The target was an HTH hxlR-type domain-containing protein from Eubacteriales.

Target sequence: MISFNNKKYVCLLDFAMDFIRGKWKALILCNLYNEPKRFLELQRMVEGISQKILNQNLKELETDGLVYKVLYAEIPPKIEYYLTDKGKEMTKLIKEFEAWSVKYYPELNGSCEYSSSKDSN

Starting nanobody, numbered sequentially along the chain: EVQLVESGGGVVQPGGSLRLSCAASGFTIEYYNMSWVRQAPGKGPEWVSSIYVPDGQLLYADSVKGRFTISRDNSKNTLYLQMNSLRPEDTALYYCAKEDDDPPELIYSSQGTLVTVSS

Modelled complex:
Amino acid sequence: MISFNNKKYVCLLDFAMDFIRGKWKALILCNLYNEPKRFLELQRMVEGISQKILNQNLKELETDGLVYKVLYAEIPPKIEYYLTDKGKEMTKLIKEFEAWSVKYYPELNGSCEYSSSKDSN
Amino acid sequence: EVQLVESGGGVVQPGGSLRLSCAASGFTIEYYNMSWVRQAPGKGPEWVSSIYVPDGQLLYADSVKGRFTISRDNSKNTLYLQMNSLRPEDTALYYCAKEDDDPPELIYSSQGTLVTVSS
């Protein structure tokens, strides 16, 4: 029995899992792990997410202290989303889920792309 | 085909006001970053203002803060720039632009609308 921000949790595992609940948060965090990204870039990398849903998830991740954004004054001005230190640590744990899948389901293909192949060329 | 058509430029005295419009077709402005950029004679382009997805965050160059207001009407697919307290240094050809995000660059209208501030 744990209470935090007017929510109740059975245990610390239940508390931790709430940070990444839903279809999209783990994917968003993983796409920010190696480099920051702009909003539309994230939407492109997280296939199938709508702008409304991406925005909702990013706001929740910011509120939970996993993500922040930075404005750069250039032409055009650039707004990028970054992982916080807490967000990076959470994302390292999330990436172990993919490693688990590779180990136990090696016949499956479809590792997540954490950086654009266009950027590596 | 992406098309951006500006209007509303003209000649005004210092301290006057103008409202620029930019009608967009070929895409839905609600889902893209949109900007106003100006170019004075003999100078490079200068960013003026932007409205950003997803939540419509508004950004202004320091030179225009408090005087200019960017807005959009999603039902008309139109971007606006309200320019108040105009100064001679605001004289320029004004372009609206759609931001492409791969690579990040602006797609400009071809013509622009001329704003001349002189007494």

All structures and binding outcomes described here were computed, and none was measured.

The first design replaced two binder residues: Y to N at position 31 and P to Q at position 54. Y31 had packed against target Q51 and made a backbone hydrogen bond to it, while P54 had rested on target F39 and N55. Predicted binding was essentially unchanged, so the starting nanobody remained the reference, the best design so far. N31 kept only the hydrogen bond, Q54 kept only the F39 contact, and binder D55 gained packing on target K59, perhaps offsetting the losses.

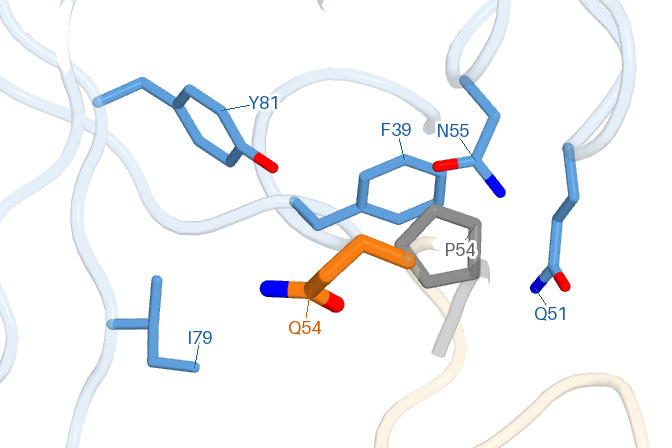
P to Q at position 54, with the old side chain gray, the new one orange, and target F39, Q51, N55, I79 and Y81 blue. In every panel, a dashed line is a polar contact in that particular model; the text follows the consensus of the predictions, so the two can differ.

The second design combined P to L at position 54 with E to L at position 99. The proline had touched target F39 and N55, and E99 had formed a salt bridge with target R38. The result was a predicted loss. The complex could not be modelled reliably, though removing the charge opposite R38 was a plausible cause.

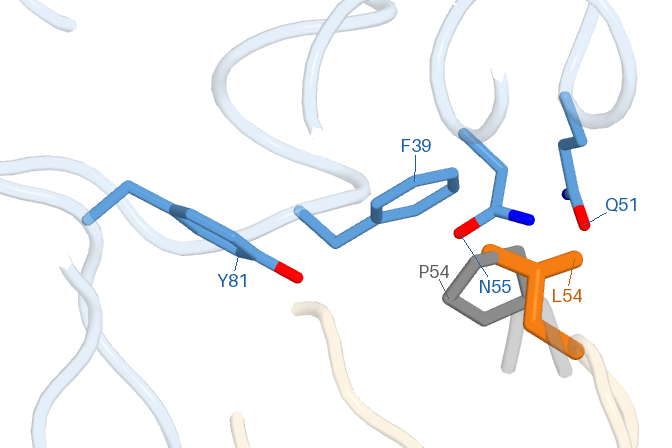
P to L at position 54, beside target F39, Q51, N55 and Y81.

Next came P to V at position 54, again beside target F39 and N55, and L to Q at position 59, where leucine had lain against target L71. The pair was predicted to diminish binding. No dependable binding geometry emerged. A polar glutamine may have suited the hydrophobic L71 poorly, but valine could equally have been responsible.

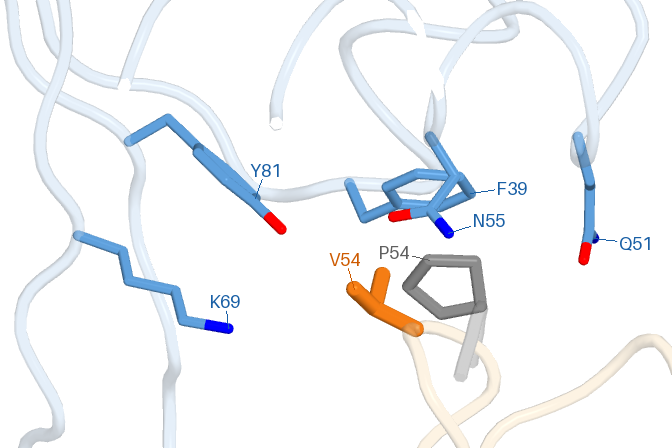
P to V at position 54, overlaid on the reference pose near target F39, N55 and Y81.

The fourth design carried Y to V at position 32 and V to F at position 53. Y32 had only grazed target L40, whereas V53 had packed against it. A predicted loss followed, with the binder's placement uncertain. Phenylalanine may have been too bulky for the space valine filled.

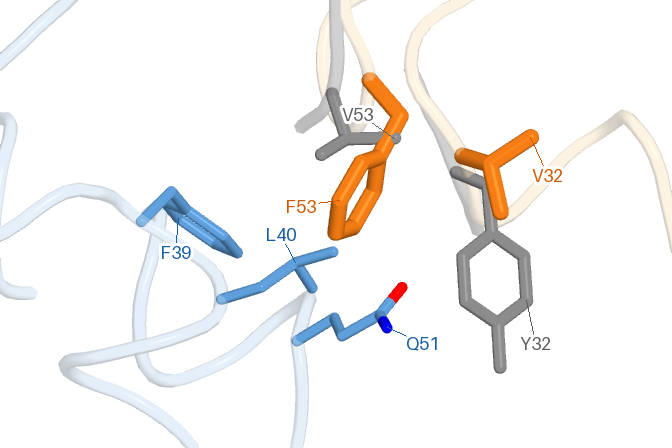
V to F at position 53 and Y to V at position 32, with target F39, L40 and Q51.

The fifth design made the replacements D to P at position 101 and D to E at position 102. D101 had contacted target L40, and D102 had packed on target R44 while forming salt bridges with it and target K118. Predicted binding held level, and neither replacement was kept. P101 stayed on L40 and added a backbone hydrogen bond to target R38, while E102 retained only the R44 salt bridge, so the changes may have cancelled.

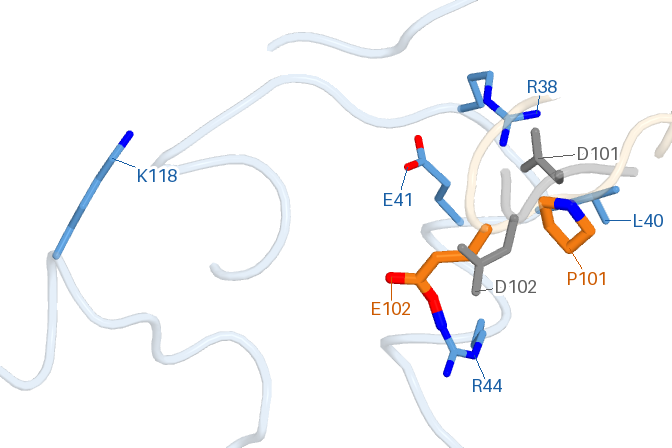
D to P at position 101 and D to E at position 102, with target R38, L40, R44 and K118.

In the sixth design, Y to H at position 31 accompanied D to T at position 55. The tyrosine had engaged target Q51, and the aspartate had paired with the positive charge of target K59. These replacements were predicted to diminish binding. The new contacts were unclear, but neutral threonine could not have preserved the salt bridge, which possibly contributed.

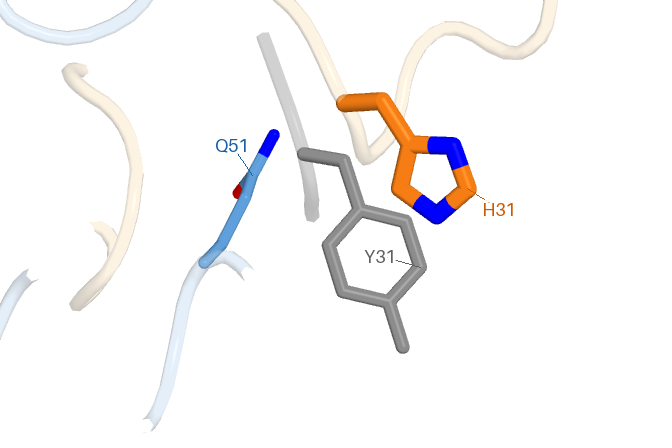
Y to H at position 31, next to target Q51.

The seventh design joined Y to L at position 31 with D to E at position 102. Y31 had leaned on target Q51, and D102 had bridged to target R44 and K118. This brought a predicted gain, and the design became the reference. L31 kept the backbone hydrogen bond to Q51 without the packing, and E102 kept its packing and salt bridge with R44 but lost K118. The contacts did not explain the improvement.

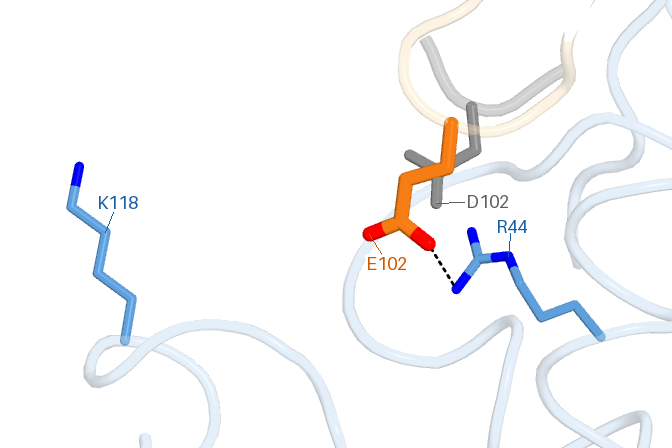
D to E at position 102, with target R44 and K118.

On this background came P to E at position 54 and P to G at position 104. The first proline had sat against target F39 and N55, the second against target R38. The outcome was a predicted loss, without a trustworthy model of the complex. Exchanging rigid prolines for flexible residues may have loosened the binding loops.

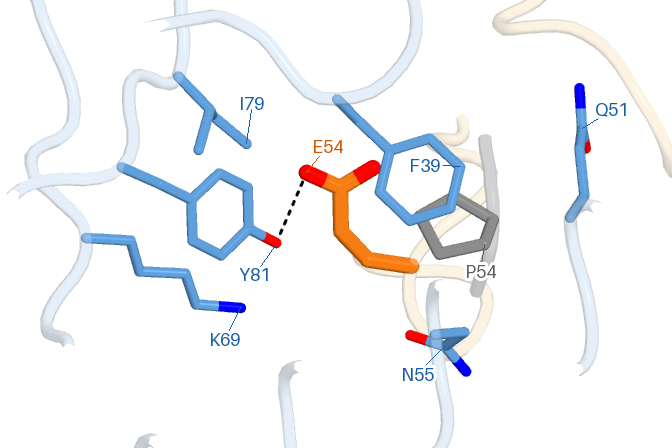
P to E at position 54, near target F39, N55, K69 and Y81.

The ninth design paired P to L at position 54 with D to H at position 55. P54 had touched target F39 and N55, while D55 had a hydrogen bond to target N55 and a salt bridge with target K59. The predicted loss was large, and the binder could not be placed with confidence. Losing the negative charge again offered a possible reason, although L54 had also appeared in an earlier unfavorable design.

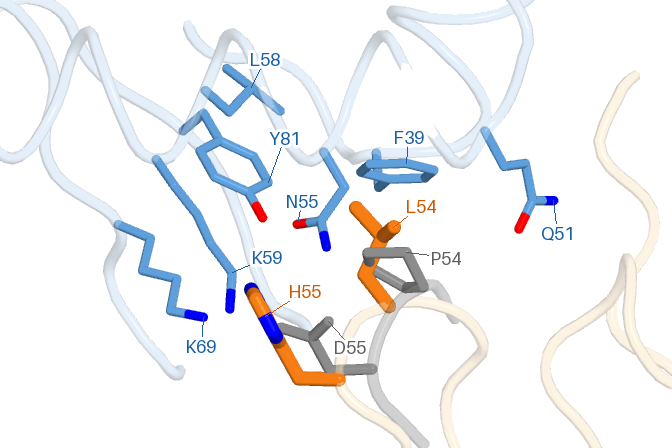
P to L at position 54 and D to H at position 55, overlaid on the reference pose with target F39, N55 and K59.

The tenth design introduced P to D at position 54 and Q to L at position 57. The proline had packed against target F39 and N55, and the glutamine had merely brushed target I79. Together they were predicted to boost binding, and both entered the reference. D54 packed on target F39 and Y81 and hydrogen-bonded to Y81, while L57 still hardly reached I79. Binder V53 gained packing on F39 and a backbone hydrogen bond to N55, and binder D55 exchanged its earlier hydrogen bond to N55 for a backbone one. The whole loop seemed to sit better, though neither replacement was tested alone.

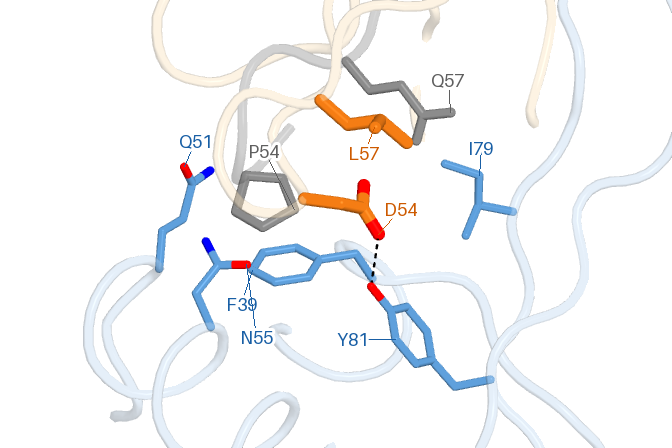
P to D at position 54 and Q to L at position 57, with target F39, N55, I79 and Y81.

The eleventh design tried S to D at position 35 and L to W at position 57. The old residues had made only glancing contact with target P76 and I79, respectively. Binding was predicted to diminish sharply. No reliable structure resulted, but a charge beside the nonpolar P76 or crowding by tryptophan might have been costly.

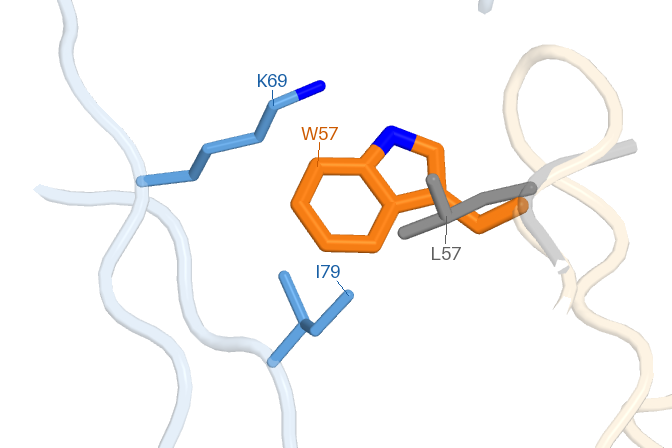
L to W at position 57, near target K69 and I79.

The twelfth design had L to V at position 31 and D to R at position 55. L31 had made a backbone hydrogen bond to target Q51. D55 had made one to target N55, besides packing and pairing charges with target K59. This combination gave a predicted loss. V31 added packing on Q51, and R55 traded the K59 salt bridge for one with target E62 but approached the positive target K69. Binder D54 gained a salt bridge with K69 while losing its packing on target F39 and Y81. Charge repulsion and the lost packing probably outweighed the additions.

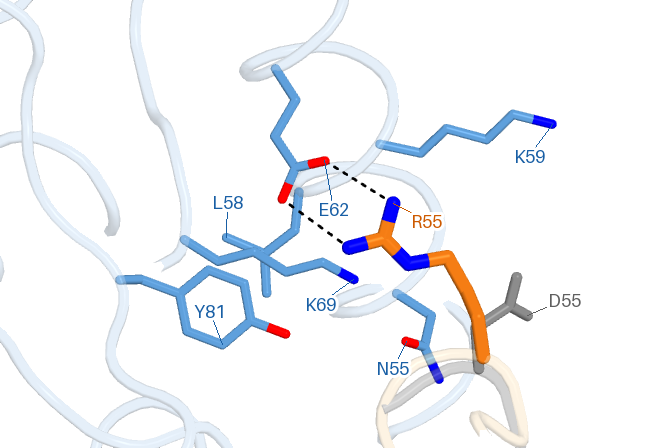
D to R at position 55, among target N55, K59, E62, K69 and Y81.

Then came D to E at position 55 and G to D at position 56. D55 had held target N55 and K59, whereas G56 had no lasting contact with the target. A large predicted loss resulted, leaving the interface undefined. Glutamate preserved the charge, so its extra length or the loss of glycine's backbone freedom may have been to blame.

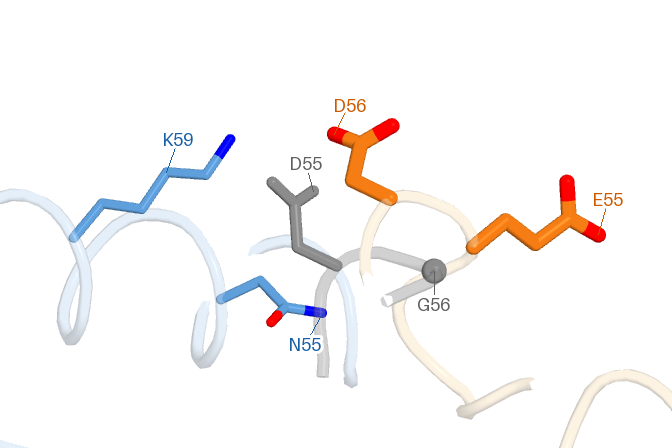
D to E at position 55 and G to D at position 56, overlaid on the reference pose with target N55 and K59.

The fourteenth design combined D to S at position 101 with L to H at position 106. In the reference, D101 had backbone hydrogen bonds to target R38 and R44, packing on target L40 and a salt bridge with R44. L106 had rested on target P76. A predicted gain made this the new reference. S101 gave up the salt bridge, kept the other contacts and added packing on R44, while H106 stayed on P76. Binder S35, V37 and E99 gained packing on target P76, I75 and R38, respectively, as binder L59 left target P77 and binder P104 left R38. A closer overall fit may have repaid the lost charge pair.

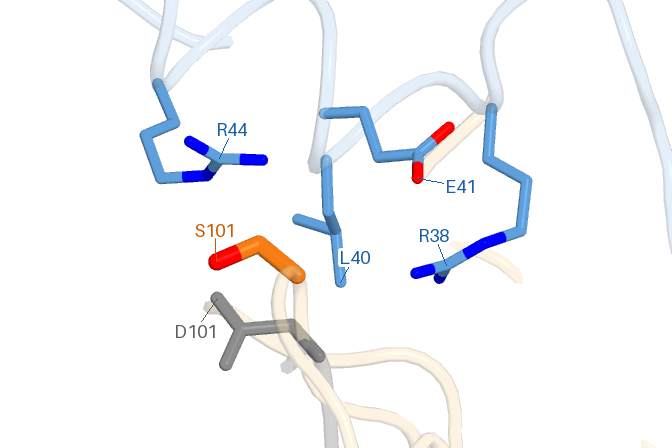
D to S at position 101, with target R38, L40, E41 and R44.

The next design carried L to F at position 31 and D to G at position 55. L31 had hydrogen-bonded through the backbone to target Q51, and D55 had engaged target N55 and K59. The pair was predicted to diminish binding greatly. Its contacts could not be assigned, but the result again suggested a role for the aspartate.

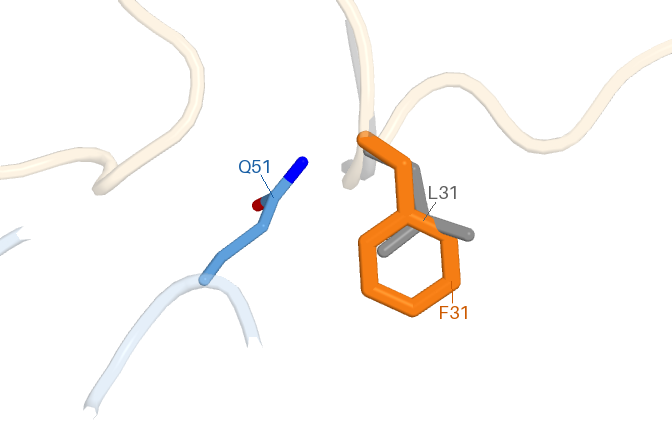
L to F at position 31, overlaid on the reference pose beside target Q51.

The sixteenth design made the replacements V to I at position 53 and D to N at position 54. V53 had nestled among target F39, L40 and Q51, with a backbone hydrogen bond to target N55. D54 had touched F39 and hydrogen-bonded to target Y81. The predicted loss was large, and no convincing complex was obtained. Isoleucine may have overfilled a snug site, or asparagine may have been a poorer partner for Y81.

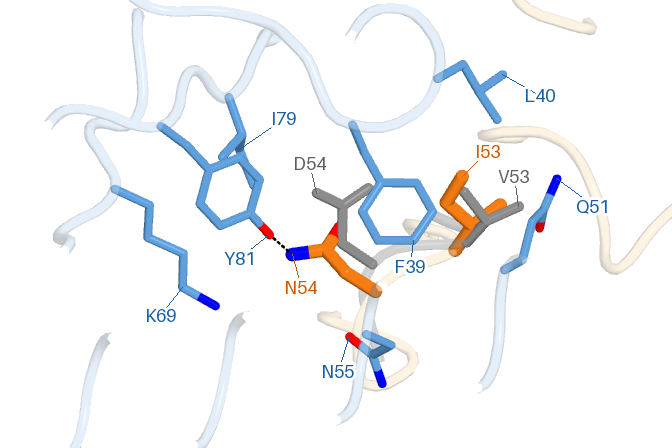
V to I at position 53 and D to N at position 54, with target F39, L40, Q51, N55 and Y81.

The fourteenth design was the best overall, with a large predicted gain over the start. It carried L31, D54, L57, S101, E102 and H106.

Final sequence: EVQLVESGGGVVQPGGSLRLSCAASGFTIELYNMSWVRQAPGKGPEWVSSIYVDDGLLLYADSVKGRFTISRDNSKNTLYLQMNSLRPEDTALYYCAKEDSEPPEHIYSSQGTLVTVSS

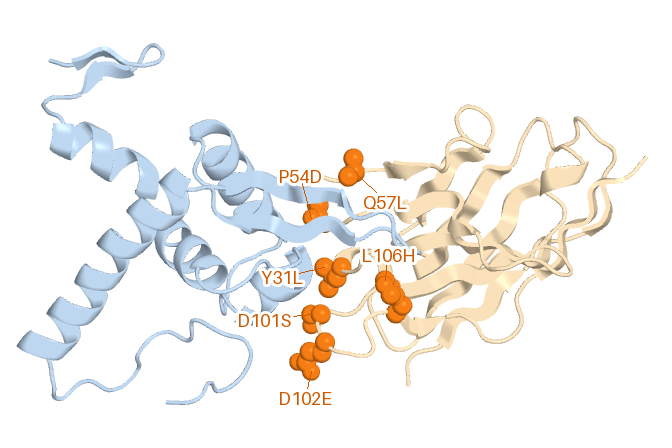
The final complex, with the target pale blue, the binder pale orange and side chains differing from the start as orange spheres.

Because replacements came in pairs, preferences at single positions remained inferences. The predictions favored acidic binder residues facing the target's basic ones: D55 at K59, E99 at R38 and E102 at R44. They also favored a compact, hydrophobic V53 against target F39 and L40, a short hydrogen-bond acceptor, D54, at target Y81, and a small S101 with backbone bonds to the target arginines. Binder W47 and Y52, never varied, laid aromatic rings along target I75 to I79, joined by binder H106 on target P76 and binder L59 on target L71. The changes to avoid, on these predictions, were replacing D55, enlarging V53, removing the charge at binder position 99, making position 59 polar, and introducing aspartate at 35 or 56, tryptophan at 57 or glycine at 104.